# Substitutions in a nanobody designed against PqqD

The starting design was a nanobody (VHH) modelled against coenzyme PQQ synthesis protein D (PqqD) from Micromonosporaceae. All structures and effects on binding described here were computed, and none was measured. Residues are numbered sequentially along each chain, without an antibody numbering scheme.

Target sequence: MSEQQTTHRVDRARVVWRQTGQEIVVLDTVGAVYYGLDRSGALLWELLVTGTPESELVARLVRDAPVDPAQARKDVHTFLTELRRHGLLEPV

Starting design: EVQLQASGGGFVQPGGSLRLSCAASGYPISELNVGWFRQAPGKEREFVSAIKNIGIILTYYADSVKGRFTISRDNSKNTVYLQMNSLRAEDTATYYCAPFKDTVYVTDEAYYDYWGQGTQVTVSS

Predicted complex (target, then binder):
């Protein structure tokens, strides 16, 4: 049995975004709120634009925002949960 | 006991800039979520900006301040800053900072724990 992973993707019908330095600014066109993502959030957002499983997000943080893998898993899970609560990701 | 103190307000001409400070005492700012609200005379208090730490730093801005205001944090000074650029007359208000608990309702003042003294920003020619 192959491992089953959800693909997480930005809801492009709802949001627009722009790179500003090492950060990203996101406009929620439905909720009329602007979000800023720090460098770590921006790295994850880039993967979420094209669609990515959670494991790839964790790998990106371990590689480029050197945190240990257990902390990276926590941070990614919390980040995805937060984005879904704000309605910024495609429904799964 | 956590205390947040807002400062840095003043009188400025349209198009000018100010930087507000929200300094924490008795608790590390790095462990707080902090938001800014403002209230003009005769108006309800309204959300301006917030900074939230969930391992990744999230910042939030009201539509009315898009591209003009930037919220940031300096842990070494135990302070959150609100950099206000391209100021307009409608930005005239008393600005308040307050901590909030982990919530997605960052624009709802009911989720903020207490309100300290504000700092006055007056934008006029």
């Amino acid at each position: 049995m192959s491992e089953q992973q959800t693909t997480h993707r930005v809801d492009r019908a709802r949001v627009v975004w722009r790179q500003t330095g090492q950060e990203i600014v996101v406009l929620d066109t439905v909720g009329a709120v602007y979000y800023g993502l720090d460098r770590s959030g921006a790295l994850l957002w880039e993967l979420l634009v094209t669609g990515t499983p959670e494991s790839e997000l964790v790998a990106r943080l371990v590689r480029d925002a050197p945190v240990d893998p257990a902390q990276a898993r926590k941070d990614v899970h919390t980040f995805l949960t937060e984005l879904r609560r704000h309605g910024l990701l495609e429904p799964v | 006991e956590v205390q947040l103190q807002a400062s840095g307000g003043g009188f400025v001409q349209p198009g000018g800039s100010l930087r507000l400070s929200c300094a924490a005492s008795g608790y590390p700012i790095s462990e707080l979520n902090v938001g800014w609200f403002r209230q003009a005379p005769g108006k309800e208090r309204e959300f301006v900006s917030a900074i939230k730490n969930i391992g990744i730093i999230l910042t939030y801005y009201a539509d009315s301040v898009k591209g003009r205001f930037t919220i940031s944090r300096d842990n070494s000074k135990n302070t959150v800053y609100l950099q206000m650029n391209s100021l307009r007359a409608e930005d005239t208000a008393t600005y308040y900072c307050a901590p909030f608990k982990d919530t997605v309702y960052v624009t709802d003042e009911a989720y903020y724990d207490y309100w300290g003294q504000g700092t006055q920003v007056t934008v006029s020619s």

The nanobody's CDR2 and adjoining framework ran along a target strand, with backbone hydrogen bonds from Ile57, Thr59 and Tyr61 to target Asp38, Gly36 and Tyr34, respectively. Binder Ile54, Ile56 and Leu58 lay against a helical surface that included target Phe79 and Glu82, and binder Lys52 formed a salt bridge with Glu82. In CDR3, Val104 rested on target Arg85 and His86. Each trial was built on, and compared with, the best design up to that point, termed the working design.

## Trial 1. G55L+I57L+T59W

The CDR2 combination G55L+I57L+T59W was computed to be strongly unfavorable. Binder Gly55 had grazed target Asp75, while Ile57 and Thr59 had hydrogen-bonded to target Asp38 and Gly36. The variant could not be placed reliably on the target, so its contacts were unknown and no single substitution could be blamed.

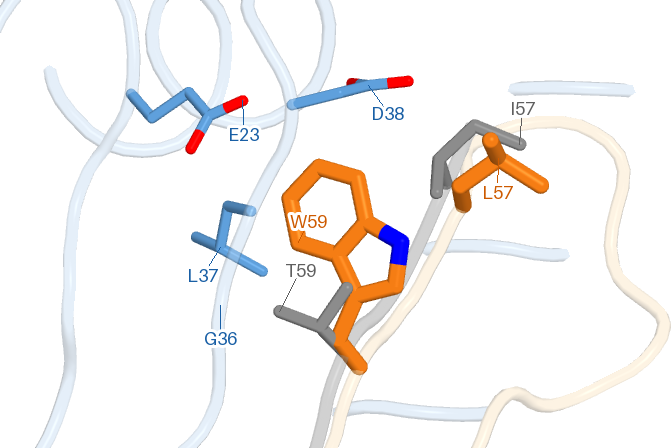
T59W and I57L near target Gly36, Leu37 and Asp38, with old side chains gray, new ones orange and target residues blue. Throughout, dashed lines are the polar contacts of just the one model drawn; the text goes by what most predictions agree on, which may be fewer bonds.

## Trial 2. G55D+T103K+V104P

G55D+T103K+V104P scored below the working design. Binder Asp55 hydrogen-bonded to target Gln71 but brought its negative charge close to target Asp75. In CDR3, Lys103 skimmed the similarly charged target Arg85, and Pro104 kept the Arg85 contact while losing His86. Charge repulsion was a plausible cost, although the substitutions were not separated.

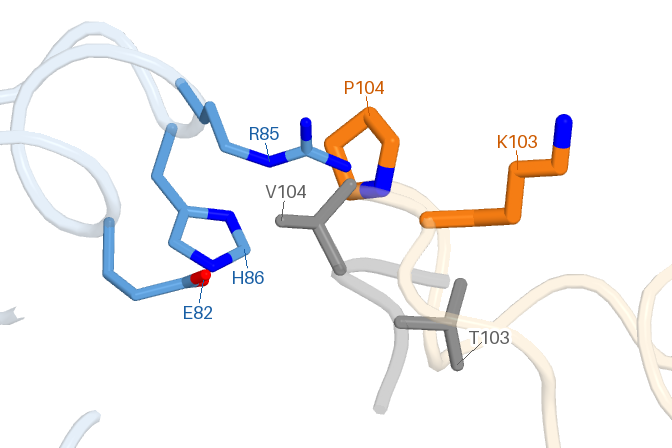
V104P and T103K with target Glu82, Arg85 and His86.

## Trial 3. I57G+V104S

With I57G+V104S, predicted binding was stronger, and this variant became the working design. Binder Gly57 gave up side-chain packing against target Asp38 but retained the backbone hydrogen bonds, and Ser104 touched target Arg85 without reaching His86. Nearby, binder Ile56 shifted from target Gly41 toward Asp75, and Leu58 met target Tyr35. Similar shifts had accompanied the decline in trial 2, so the contacts did not readily explain the gain.

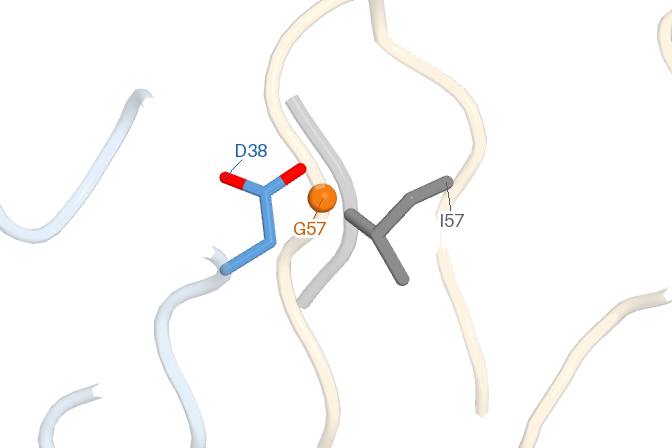
I57G beside target Asp38.

## Trial 4. D102W

D102W in CDR3 scored far below the working design. It removed the proximity of like charges between binder Asp102 and target Glu82, but the tryptophan made only glancing contact with Glu82 and Arg85. The aspartate may have suited this charged surface, or supported the loop's shape, better than a large aromatic ring could.

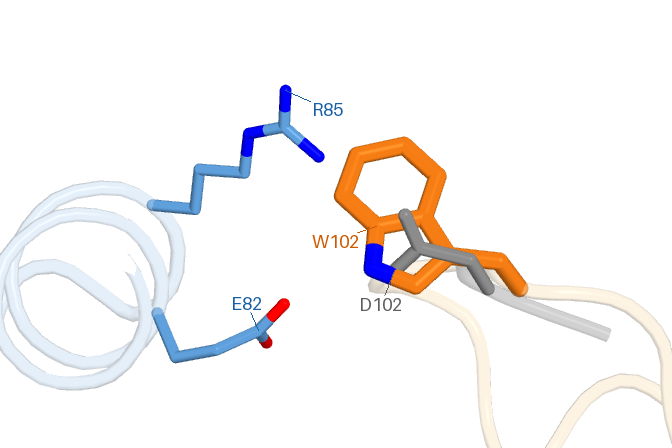
D102W with target Glu82 and Arg85.

## Trial 5. G57Q+T103S

Predicted binding weakened with G57Q+T103S. Binder Gln57 kept the backbone hydrogen bonds to target Asp38 and added side-chain packing, while Ser103, like the threonine before it, remained at the fringe of the interface. Binder Ile56 lost target Ser40 and Asp75 while regaining Gly41, and Leu58 lost target Tyr35. These neighboring losses may have outweighed the added contact.

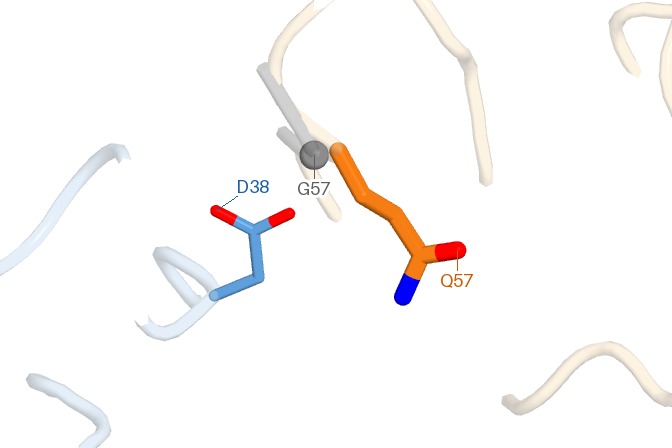
G57Q beside target Asp38.

## Trial 6. G55L+T59D

G55L+T59D was computed to be highly unfavorable, and no dependable binding mode emerged. Binder Thr59 had paired with the backbone of target Gly36, and Gly55 had lain at the edge of target Asp75. As in trial 1, leucine at 55 came together with the loss of Thr59, so either change, or both, could have been responsible.

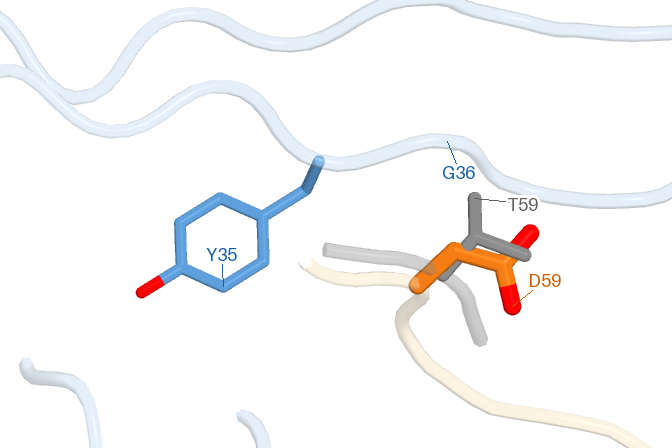
T59D with target Tyr35 and Gly36.

## Trial 7. L58S

L58S alone made predicted binding much weaker and left the nanobody's placement uncertain. Binder Leu58 had rested against target Tyr35, between CDR2 residues that hydrogen-bonded to the target backbone. A small, polar serine probably could not supply the hydrophobic bulk needed there.

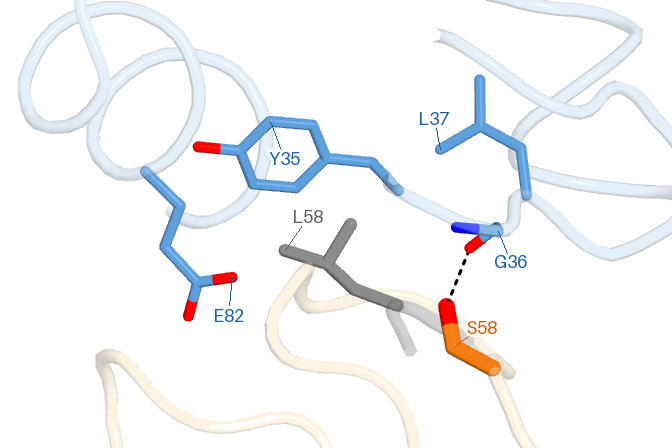
L58S with target Tyr35, Gly36, Leu37 and Glu82.

## Trial 8. K52R+G57M

The pair K52R+G57M scored well below the working design. Binder Arg52 preserved the salt bridge with target Glu82, but neighboring Ile54 lost its contact with that residue. Met57 lay against target Asp38 without the backbone hydrogen bonds that glycine had made. Retaining the positive charge was thus not enough, although the cost could not be divided between the sites.

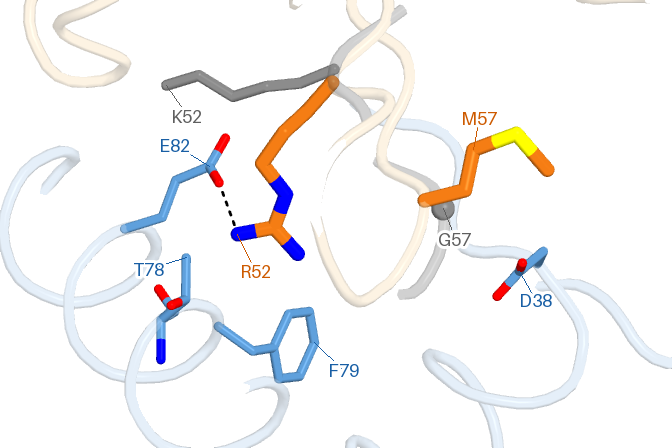
G57M and K52R with target Asp38, Thr78, Phe79 and Glu82.

## Trial 9. I54Y+L58I+S104D

I54Y+L58I+S104D was computed to be unfavorable. Binder Tyr54 added a hydrogen bond to target Glu82, Ile58 exchanged target Tyr35 for Leu37, Phe79 and Glu82, and Asp104 formed a salt bridge with target Arg85. In the framework, however, Tyr60 lost its hydrogen bond to target His86, and Asp63 lost its packing against target Tyr34. The local gains may have come at the expense of the overall fit.

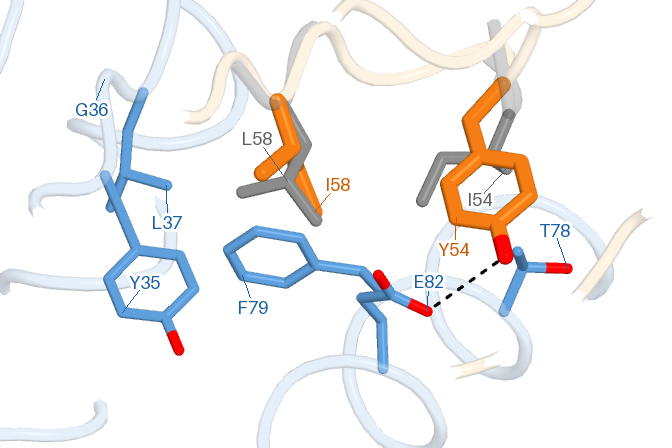
L58I and I54Y with target Tyr35, Leu37, Thr78, Phe79 and Glu82.

## Trial 10. G55P

G55P scored above the working design and was carried forward. Where binder Gly55 had only brushed target Asp75, proline sat against it. The compact ring added contact without adding charge, and its restricted backbone may have helped hold the CDR2 turn in a suitable shape.

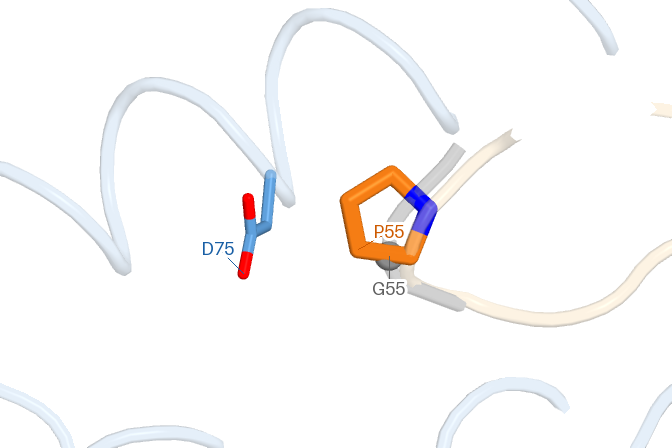
G55P beside target Asp75.

## Trial 11. I56V

Predicted binding was far weaker after I56V. Binder Val56 still touched target Ser40 and Phe79 but no longer reached Asp75. Valine is only one carbon smaller than isoleucine, so the size of the effect suggested that this site depended on a close fit.

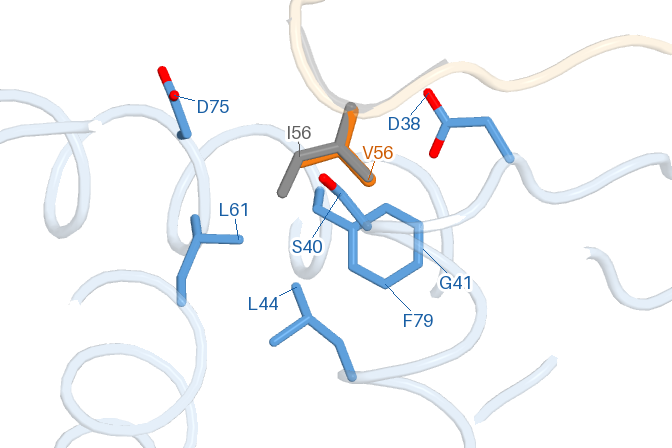
I56V with target Ser40, Gly41, Leu44, Asp75 and Phe79.

## Trial 12. G57I+L58I+S104P

G57I+L58I+S104P was computed to be favorable, and all three substitutions entered the working design. The restored binder Ile57 combined backbone hydrogen bonds to target Asp38 with side-chain packing. Ile58 contacted target Leu37, Phe79 and Glu82 in place of Tyr35, and Pro104 kept the contact with target Arg85. Better hydrophobic packing was a plausible reason, but Ile58 and Pro104 had each appeared in a lower-scoring combination, and no substitution could be credited alone.

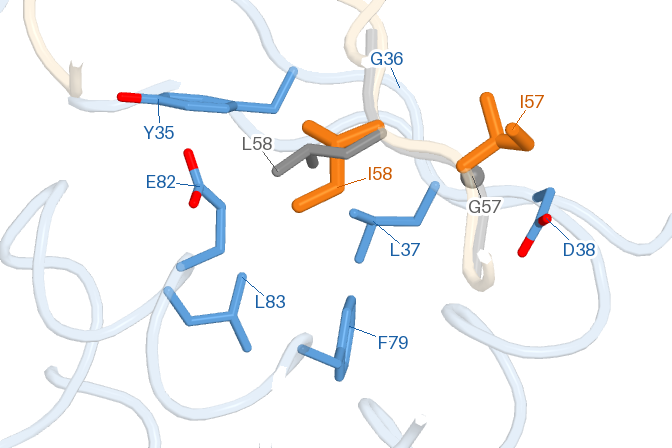
L58I and G57I with target Tyr35, Leu37, Asp38, Phe79 and Glu82.

## Trial 13. P55F

P55F scored far below the working design. Binder Phe55 still contacted target Asp75, and framework Tyr61 gained packing against target Tyr34, so lost contacts did not account for the result. The turn may have needed proline's backbone restraint, or may have accommodated a bulky side chain poorly.

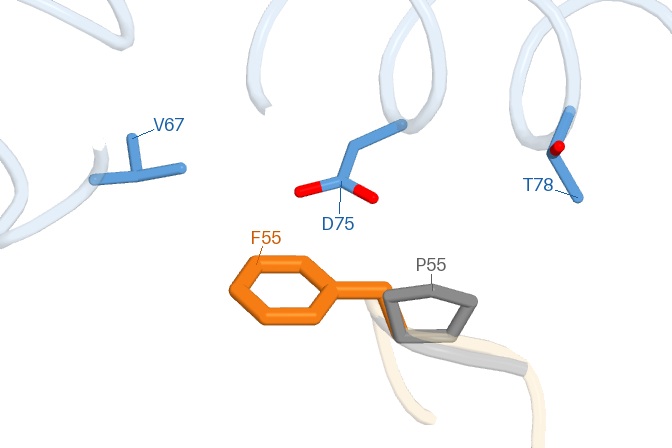
P55F with target Val67, Asp75 and Thr78.

## Trial 14. I58W

I58W led to much weaker predicted binding. Binder Trp58 kept the isoleucine's contacts and extended to target Tyr35, Leu83 and His86. At the same time, binder Ile56 lost target Asp75, and Ile57 lost its backbone-to-backbone hydrogen bond with target Asp38. The indole was probably too large for the site and displaced the adjoining part of CDR2.

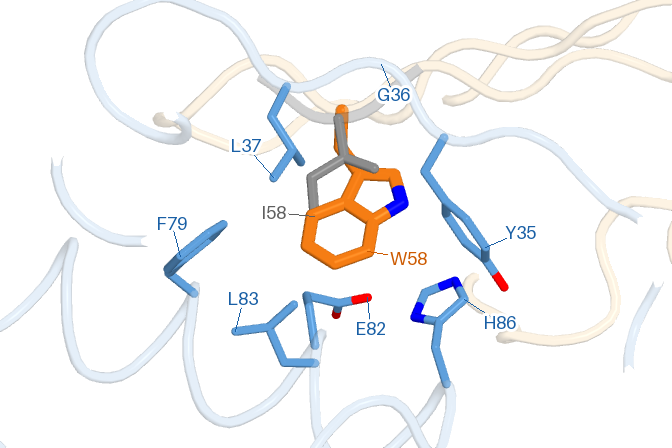
I58W with target Tyr35, Leu37, Phe79, Glu82, Leu83 and His86.

## Trial 15. I54Q+I58A

The combination I54Q+I58A was computed to be very unfavorable, and the complex could not be modelled with confidence. Binder Ile54 had covered target Thr78 and Glu82, and Ile58 had lain against target Leu37, Phe79 and Glu82. The result resembled that of L58S and was consistent with a need for bulk at 58, although the polar Gln54 may also have contributed.

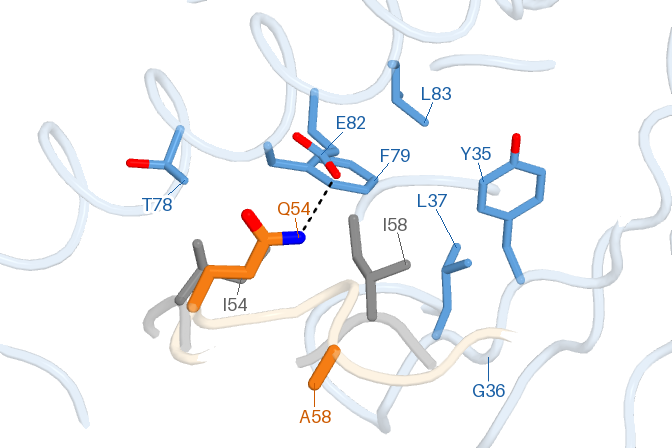
I58A and I54Q with target Leu37, Thr78, Phe79 and Glu82.

## Trial 16. I56R

With I56R, the design scored far below the working design. Binder Arg56 retained the contacts with target Ser40, Asp75 and Phe79, and added a hydrogen bond to Ser40 and a salt bridge with Asp75. Its neighbor Ile57, however, lost both packing and backbone pairing with target Asp38. Together with I56V, this suggested that the site favored isoleucine's size and nonpolar shape even over a complementary charge.

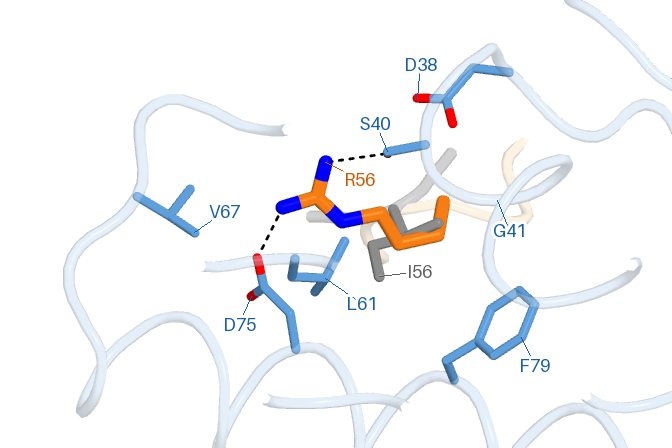
I56R with target Asp38, Ser40, Asp75 and Phe79.

## Trial 17. I57K

I57K left predicted binding essentially unchanged, and isoleucine was retained. Binder Lys57 kept its packing against target Asp38 and a backbone hydrogen bond to it, but lost the backbone-to-backbone bond and formed no salt bridge. Position 57 therefore appeared fairly tolerant, and loss of that bond was unlikely to be the whole explanation in trials 14 and 16.

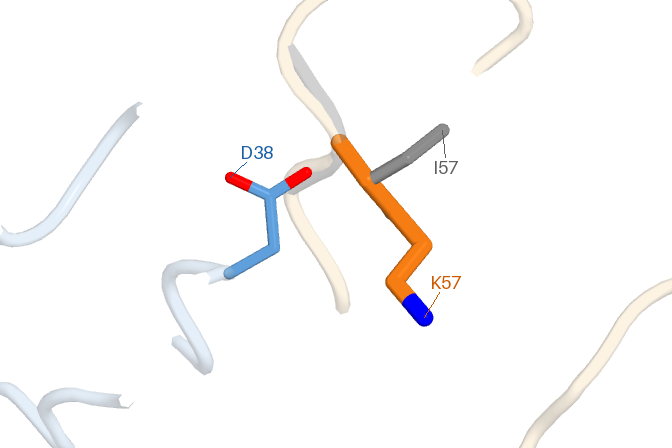
I57K beside target Asp38.

## Trial 18. K52H+I57Q+T59F

Predicted binding was weaker for K52H+I57Q+T59F. Binder His52 offered target Glu82 a hydrogen bond in place of the salt bridge, and Gln57 lost backbone pairing with target Asp38. Phe59 stayed paired with target Gly36 and lay against Gly36 and Asp38, but lacked the hydroxyl with which threonine had bonded to the target backbone. The lost polar interactions may together have caused the decline.

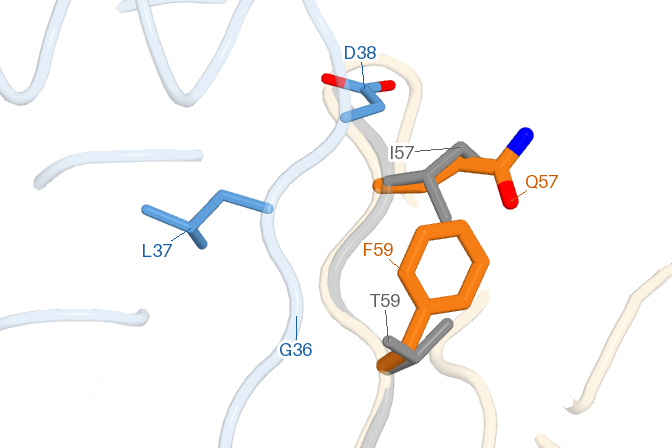
T59F and I57Q with target Gly36, Leu37 and Asp38.

## Trial 19. K52R+I54L+P104L

K52R+I54L+P104L was computed to be markedly unfavorable. Binder Arg52 kept the salt bridge with target Glu82, Leu104 still met target Arg85, and Thr103 gained a hydrogen bond to Glu82. Leu54, however, only grazed target Thr78 and Glu82. Packing at position 54 had also loosened with Arg52 in trial 8, so the larger cation may have disturbed it, although K52R was never tested alone.

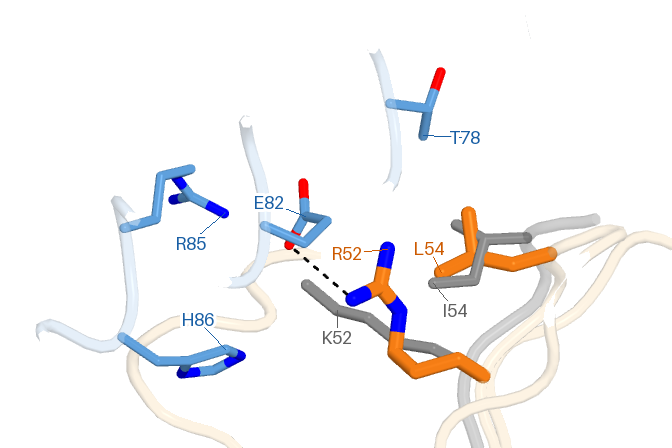
K52R and I54L with target Thr78, Glu82, Arg85 and His86.

## Final design and what the target favors

The best design overall was the one obtained in trial 12. It differed from the start by G55P+L58I+V104P, scored far above it, and had a confidently predicted interface.

Final design: EVQLQASGGGFVQPGGSLRLSCAASGYPISELNVGWFRQAPGKEREFVSAIKNIPIIITYYADSVKGRFTISRDNSKNTVYLQMNSLRAEDTATYYCAPFKDTPYVTDEAYYDYWGQGTQVTVSS

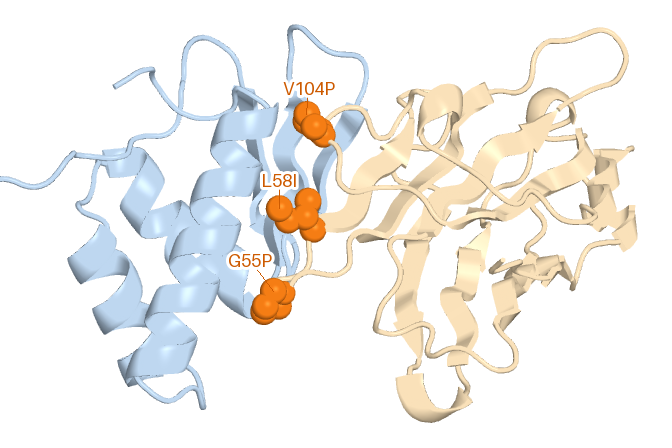
The whole final complex, with the target pale blue, the binder pale orange and side chains that differ from the start shown as orange spheres.

The predictions favored a binder that paired with the target's strand while fitting medium-sized nonpolar side chains against its helices. Binder Ile57, Thr59 and Tyr61 supplied the backbone pairing, and framework Tyr60, Asp63 and Lys66, which were never varied, contacted the target's Val33 to Tyr35 segment. Near target Phe79, the preferred residues were isoleucine at binder position 56 and isoleucine or leucine at 58. Compact, uncharged proline was favored at 55, against target Asp75.

Around target Glu82 and Arg85, the predictions favored keeping binder Lys52 and Asp102, which formed the respective salt bridges in the final model. Every variant that replaced Lys52, Ile54 or Thr59 scored lower, although each carried other substitutions too. Positions 57 and 104 appeared more permissive.

The changes to avoid, on these predictions, were shrinking the side chain at 56 or 58, placing large aromatics at 55, 58 or 102, and introducing arginine at 56. Extra contacts and salt bridges did not improve predicted binding in the variants where neighboring residues lost their fit.